# Stepwise changes to a minibinder against an NAD-dependent epimerase/dehydratase

The target is an NAD-dependent epimerase/dehydratase from Segatella copri.

Target sequence: MLVSFGSYFEIGENSENRSFSENDLLLSMRRVPNAYCISKRLLSRYFSSVSDKASFLHFILPTIYSEYEDQNRLIPYMLRAIKNGEKLSFTSGEQVRQYLYVDEVPKIIEEAIDRHIPSGIYNIEGNETLSVKQIVCKLLEAYGIQPDVGMFGTAQRQDEGMKILRLDGSKLNSLIDHYCNHTILSVLGKYESFIRQT

Starting binder, the first template: RREYKEFNDDDRRLRYIVITSRSDGVTTRVYAFIFRLDGGLHLLVRVERSSGDDDDIVAVSAFVSDDDDFFFFSS

Folding the sequences together gives this model.
């Protein structure tokens, strides 16, 4: 048996506020931003084409976060800026993403294997669907800082057209009984400990 | 039925989780290696199943989480 990962960036460009099933991803003709996303899309479609010939679990992941992520990503950047008293400036922050803490992934995989779920492609739905603005405001509030409306819309950024990305995980959730124990706010202590050691 | 163990590298470059479960004389271990490489988050998952003295490597997979990072920040 093989375990592999896809990315929900395989959906491509989207402004619709809806969730996408595994079939929606596999059939999407929407443009994707780069070669990495193209390669993930091809891999997922490869597994779909050989589903009757191989034993596999291919998991489509939402946005995964961890204290080990690039320090220029949103959460570690925010925590560093807050600690240093830095001035903050963002795009509009209206992009919506679905988040899952990294530790949830192996727990889900273990349960899927323990329950002998059929070979196939499975979305892993994250437990927090949030805009960048919502995350920024949550982090500022957690540290006693009032958000300033002037923080948003002051930076310029090329729009990739992926405004809203959401997975529908109902296929997997019908087969396993997993409850996510982590949220962005609940793991801030892990980020703080990691930053202090560096 | 399930045992969860977490191991941290004091150098903060690697953390891993081991989930051990037992069912019908089969021991399943899921190893998840969480690390930073080239500035990005990586997740490597290894699954082992064993019955008696025999061990099988069921799967190894890796994930890179830098496909979504175009937030602009200024100070």
């Amino acid at each position: 048996m093989l375990v592999s990962f896809g990315s929900y960036f395989e959906i491509g460009e989207n402004s619709e506020n809806r969730s996408f099933s595994e079939n929606d991803l596999l059939l999407s003709m929407r443009r994707v931003p780069n070669a990495y996303c193209i390669s993930k899309r091809l891999l997922s479609r490869y597994f779909s084409s050989v589903s009757d010939k191989a034993s596999f679990l291919h998991f489509i992941l939402p946005t995964i976060y961890s204290e080990y992520e690039d320090q220029n990503r949103l959460i570690p950047y925010m925590l560093r800026a807050i600690k240093n008293g830095e001035k903050l400036s963002f795009t509009s922050g209206e992009q919506v993403r679905q988040y899952l803490y990294v530790d949830e992934v192996p727990k889900i995989i273990e349960e899927a294997i323990d329950r002998h779920i059929p070979s196939g492609i499975y979305n892993i739905e994250g437990n927090e669907t949030l805009s960048v603005k919502q995350i920024v405001c949550k982090l500022l509030e957690a540290y006693g800082i009032q958000p300033d409306v002037g923080m948003f819309g002051t930076a310029q950024r090329q729009d990739e057209g992926m405004k809203i990305l959401r997975l529908d995980g109902s296929k997997l959730n019908s087969l396993i009984d997993h409850y996510c124990n982590h949220t962005i706010l609940s793991v801030l202590g892990k980020y703080e400990s990691f930053i202090r050691q560096t | 039925r399930r045992e969860y163990k977490e191991f941290n590298d004091d150098d903060r470059r690697l953390r891993y989780i081991v989930i051990t479960s037992r069912s019908d004389g089969v021991t399943t271990r899921v190893y998840a290696f969480i690390f930073r490489l080239d500035g990005g988050l990586h997740l490597l998952v290894r699954v082992e199943r064993s019955s008696g003295d025999d061990d099988d490597i069921v799967a190894v997979s890796a994930f890179v989480s830098d496909d979504d990072d175009f937030f602009f920040f200024s100070s």

All structures and outcomes described here come from computation, and none has been measured experimentally.

## Step 1: F35S, L41H and F63L

With F35S, L41H and F63L, predicted binding is much weaker. No reliable pose emerges, so only the old contacts are known. Binder L41 rests against target I64, Y65, S66, Y68 and E69, and binder F63 against target F5, L61 and I64, while binder F35 only grazes the target. A polar histidine and a smaller leucine may suit these patches poorly. The template is retained.

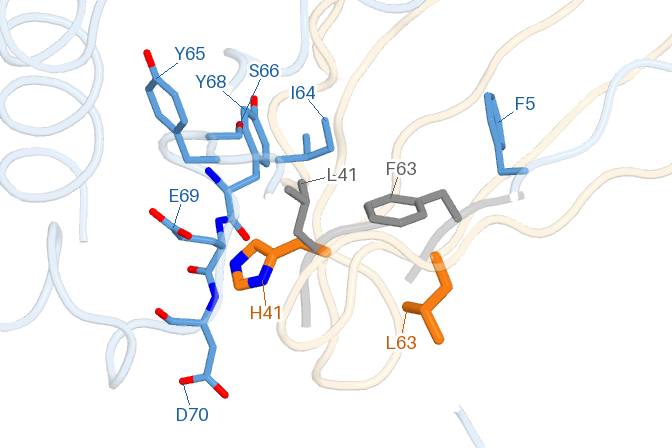
L41H and F63L, overlaid on the earlier pose near target F5, I64 and Y68, with old side chains gray, new ones orange and target residues blue. In every panel, a dashed line is a polar contact in that particular model; the description keeps to bonds found in a majority of the models.

## Step 2: E6D, N8R and D67W

Combining E6D, N8R and D67W leaves predicted binding about the same. Binder D6 no longer sits near the like-charged target D103, binder R8 forms a salt bridge with target E67, and binder W67 reaches target P33 as well as F9. Binder R15, however, loses its hydrogen bond to target Y101. None of the changes is kept.

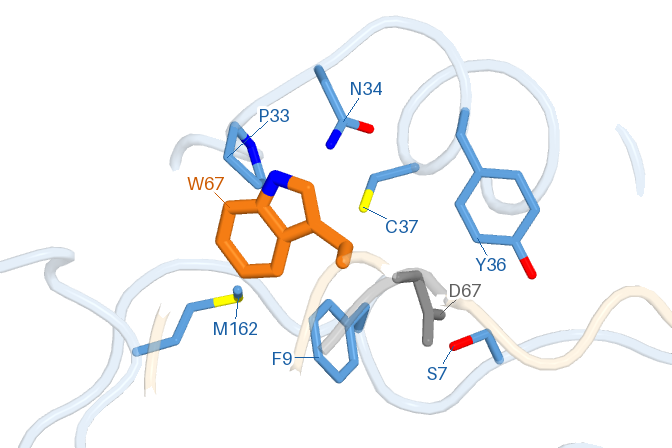
D67W beside target F9 and P33.

## Step 3: R36I, A59M and D67L

The variant with R36I, A59M and D67L is a poorer predicted binder. Binder R36 hydrogen-bonds to the backbone of target Y68 and E69, which an isoleucine side chain cannot do, and its contact with target F194 also disappears. Binder M59 and L67 make less contact than the residues they replace. Any of these losses could contribute, and the template stands.

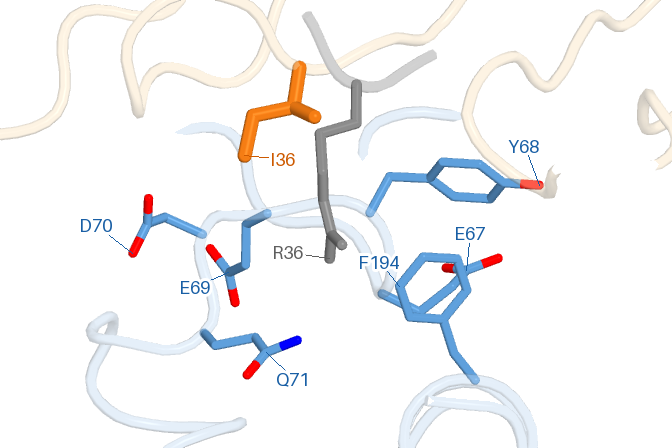
R36I near target Y68, E69 and F194.

## Step 4: F63Y and F73N

The pair F63Y and F73N is computed to be favorable. Binder Y63, in the fifth strand, keeps the ring's packing against target F5, L61 and I64. Binder loop position 73 is marginal to the interface both before and after. The contacts do not explain the gain, but both changes enter the template.

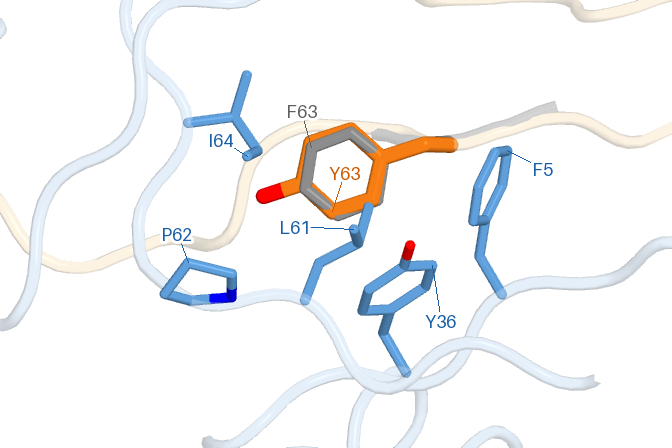
F63Y beside target F5, L61 and I64.

## Step 5: R1K and A62W

R1K with A62W is computed to be roughly neutral. The binder's first residue gives up a salt bridge with target D114, while binder W62 lies against target F5, which alanine only brushes. The two effects may cancel, or both may be small. The template is unchanged.

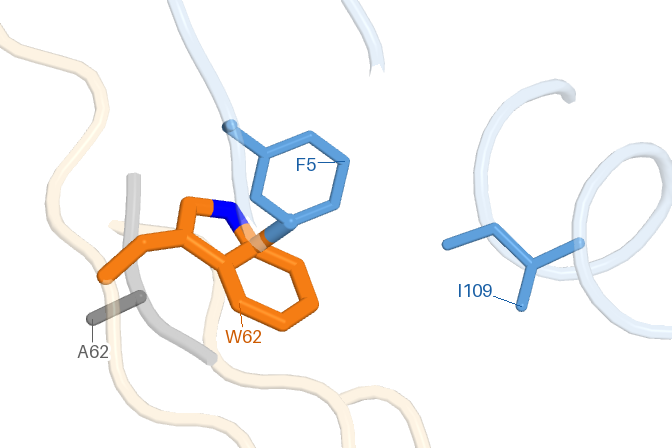
A62W near target F5 and I109.

## Step 6: L41N, R49L and F72Y

With L41N, R49L and F72Y, the design is expected to be a much weaker binder. It has no dependable pose. In the template, binder R49 is peripheral and binder F72 lies against target R73 and Y77. As in step 1, a polar residue replaces the extensively packed binder L41, which suggests, without isolating the effect, that this position needs a hydrophobic side chain. The variant is discarded.

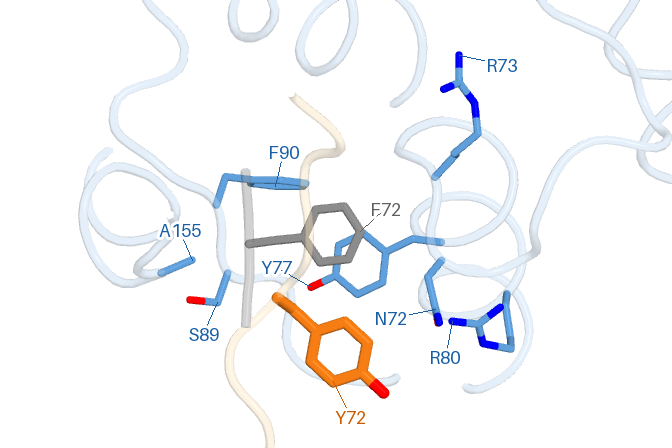
F72Y near target R73 and Y77.

## Step 7: R15Q, G39A and F70Y

The set R15Q, G39A and F70Y is computed to be strongly unfavorable. Binder R15 forms salt bridges with target E67 and D103 and a hydrogen bond to target Y101, whereas neutral glutamine keeps only the packing on target Y68. Binder A39 remains marginal, and binder Y70 gains contact with target D159. The loss of charge pairing is the likeliest cause, and the template is retained.

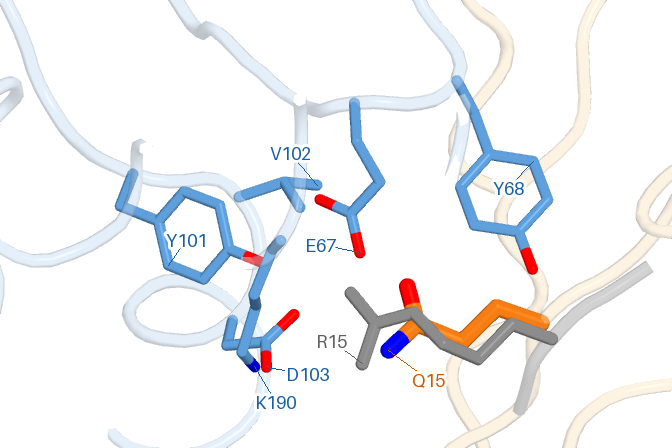
R15Q among target E67, Y68, Y101 and D103.

## Step 8: N8R, L14I and T28L

Predicted binding is stronger with N8R, L14I and T28L. Binder T28, in the third strand, hardly reaches target I113, but the longer leucine packs against E110, I113 and D114 on a target helix. Binder R8 and I14 make only glancing contact in this model. The added nonpolar packing plausibly accounts for the gain, although it is not tested alone. All three changes are carried forward.

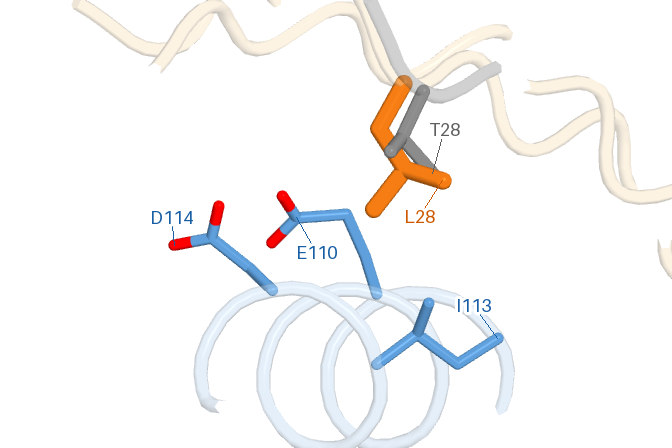
T28L beside target E110, I113 and D114.

## Step 9: R13G, S61A and F70Q

R13G, S61A and F70Q together give a better predicted binder. Binder A61 loses serine's hydrogen bond to the backbone of target V3 but still packs on target V3 and F5, a nonpolar surface suited to a methyl group. Binder G13 and Q70 make little or no contact. Elsewhere, binder D68 gains a hydrogen bond to target N34 and binder D69 meets target F9, so the benefit may be indirect. This variant becomes the template.

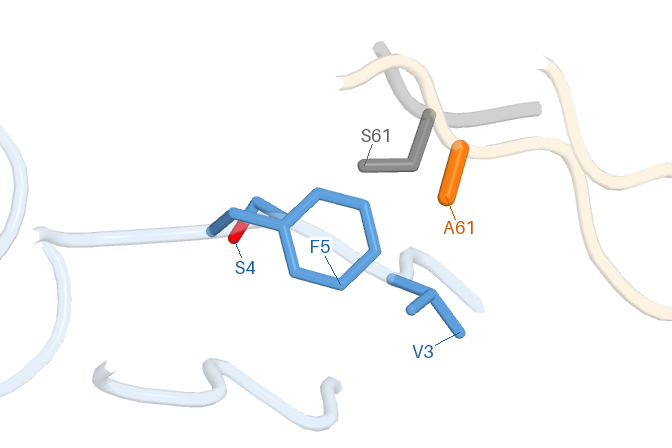
S61A beside target V3 and F5.

## Step 10: D66N, D68N and F72Y

Predicted binding is essentially unchanged by D66N, D68N and F72Y. Binder N66 stays against target Y36, while binder N68 loses the hydrogen bond to target N34. Binder Y72 keeps target N72, Y77 and F90 as neighbors, giving up packing on R73 and L74 but adding hydrogen bonds. Its tolerance here makes it a less likely cause of the outcome in step 6. The template stands.

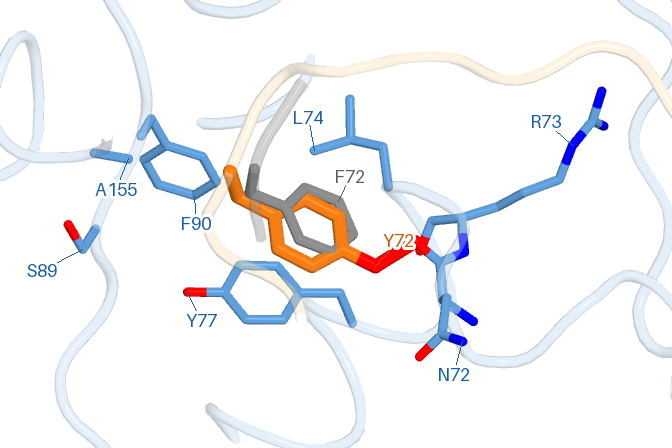
F72Y near target N72, Y77 and F90.

## Step 11: A62R, D66N and F72Y

The variant with A62R, D66N and F72Y is expected to bind about as well as the template. Binder R62, like alanine, only skims target F5, and binder N66 adds a backbone hydrogen bond to target R73. Binder Y72 now packs only on target L74, so its placement appears variable. The changes are not adopted.

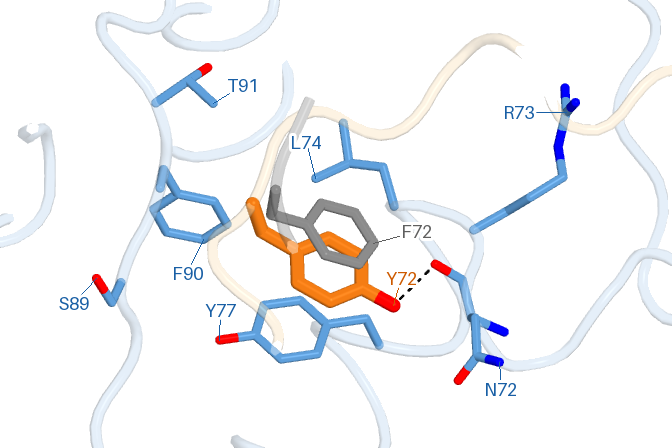
F72Y near target R73, L74 and Y77.

## Step 12: I19E, L28Y and V64L

With I19E, L28Y and V64L, the design is a far poorer predicted binder. Binder I19 packs against target P106, K107 and E110, whereas glutamate makes no lasting contact, perhaps because its charge suits neither the proline nor the acidic E110. Binder Y28 keeps only target I113 of leucine's partners, and binder L64 preserves the backbone hydrogen bond to target Y36. Lost packing along the target helix is the probable cause. The template is kept.

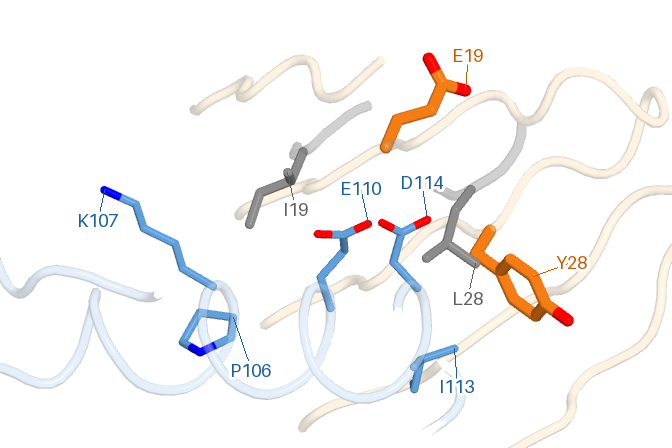
L28Y and I19E near target P106, K107, E110 and I113.

## Step 13: S21N, F72V and N73Y

S21N, F72V and N73Y have little net effect on predicted binding. Binder N21 hydrogen-bonds to target D114 as well as E110. Binder V72 leaves the phenylalanine's site around target L74, Y77 and F90 for A155 and R157, while binder Y73 settles against target N72. The binder's tail seems able to trade contacts at little cost. The template is unchanged.

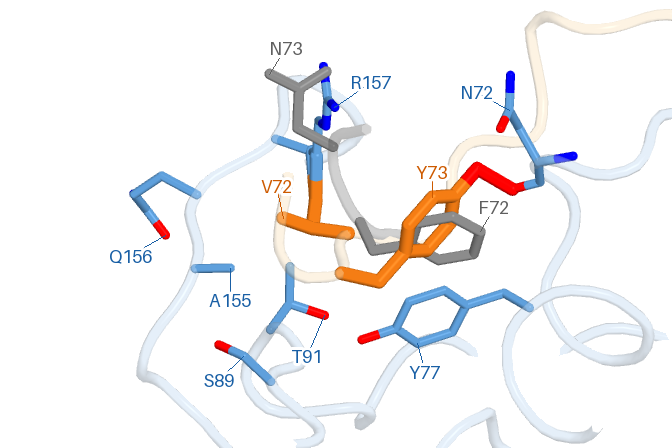
F72V and N73Y near target N72, A155 and R157.

## Step 14: S23R and D68N

The pair S23R and D68N is computed to be about neutral. Binder R23 only just reaches target D114. Binder N68 this time keeps both the packing on target F9 and the hydrogen bond to target N34, which suggests that these need no negative charge. Neither change is retained.

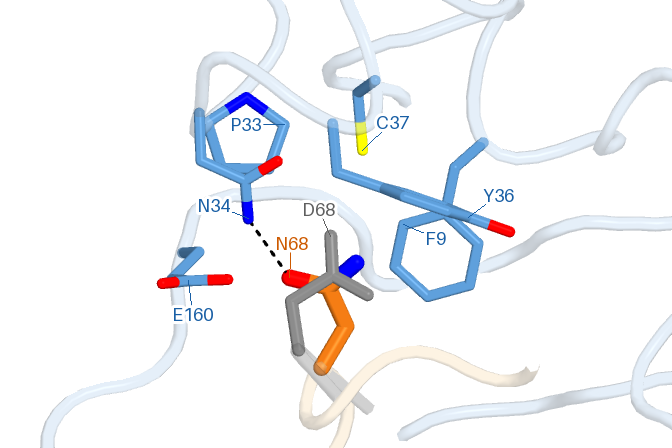
D68N beside target F9 and N34.

## Step 15: R8W, D68W and N73D

Predicted binding is weaker with R8W, D68W and N73D. Binder W68 spreads over target F9, P33, C37 and M162 but loses the hydrogen bond to N34, and binder D73 gains contact with target S89. Binder W8 cannot form arginine's salt bridge with target E67. That bridge also disappears in steps 11, 13 and 14 without an evident penalty, so the cause remains unclear. The template stands.

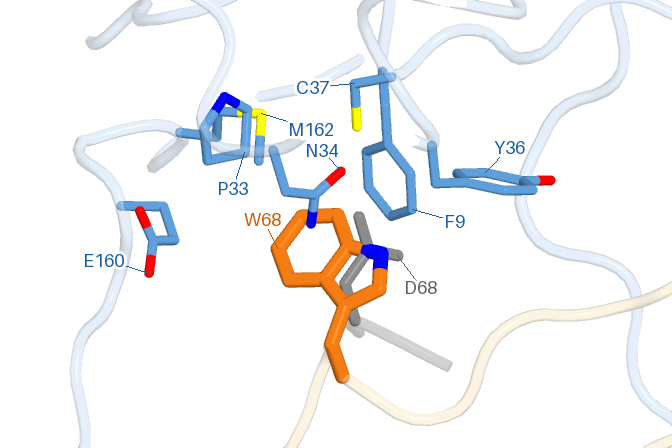
D68W among target F9, P33, C37 and M162.

## Step 16: R15F, R36W and F71K

The combination of R15F, R36W and F71K is expected to give a much weaker binder. The pose shifts, and binder F15 lacks arginine's salt bridges and hydrogen bond. Binder W36 packs broadly but loses the hydrogen bonds to the backbone of target Y68 and E69. Binder K71 abandons target T91, Q95, R97 and V132 for N72. As in steps 3 and 7, the arginines' polar contacts appear to matter. The variant is discarded.

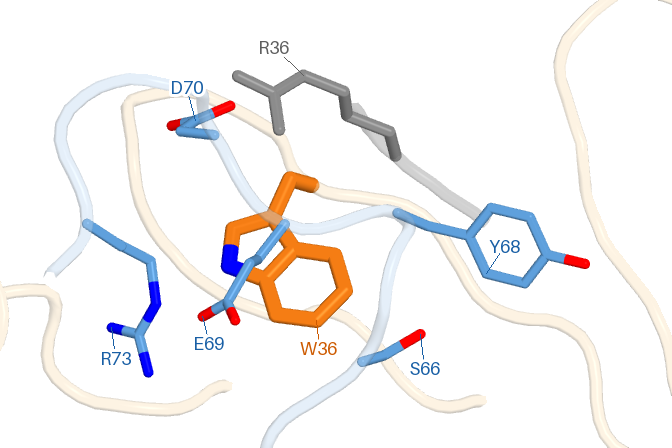
R36W near target Y68, E69 and R73, with the old binder overlaid on the new pose.

## Final design

The best design is the template from step 9, carrying N8R, R13G, L14I, T28L, S61A, F63Y, F70Q and F73N. It is a far better predicted binder than the starting design, and its interface is modelled with confidence.

Final sequence: RREYKEFRDDDRGIRYIVITSRSDGVTLRVYAFIFRLDGGLHLLVRVERSSGDDDDIVAVAAYVSDDDDQFFNSS

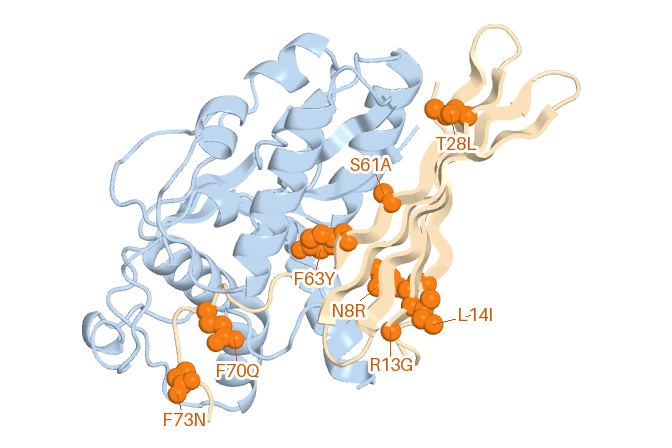
The final complex, with the target pale blue, the binder pale orange and the side chains that differ from the start as orange spheres.

## What the target wants from a binder

Because every step combines changes, preferences at single positions are inferences. The predictions favor hydrophobic side chains on the binder's strands: I19 and L28 against the target helix from P106 to D114, L41 against target S66, Y68, E69 and V102, and an aromatic ring at 63 against target F5, L61 and I64. They also favor arginine at binder position 15, pairing with target E67 and D103, and at 36, hydrogen-bonding to the backbone of target Y68 and E69.

Binder positions 62, 66, 72 and 73 appear more tolerant, and added bulk at 62, 67 or 68 brings more contact without a predicted gain in the combinations tried. The predictions argue against polar residues at binder position 41, an acid at 19, and uncharged replacements for either key arginine.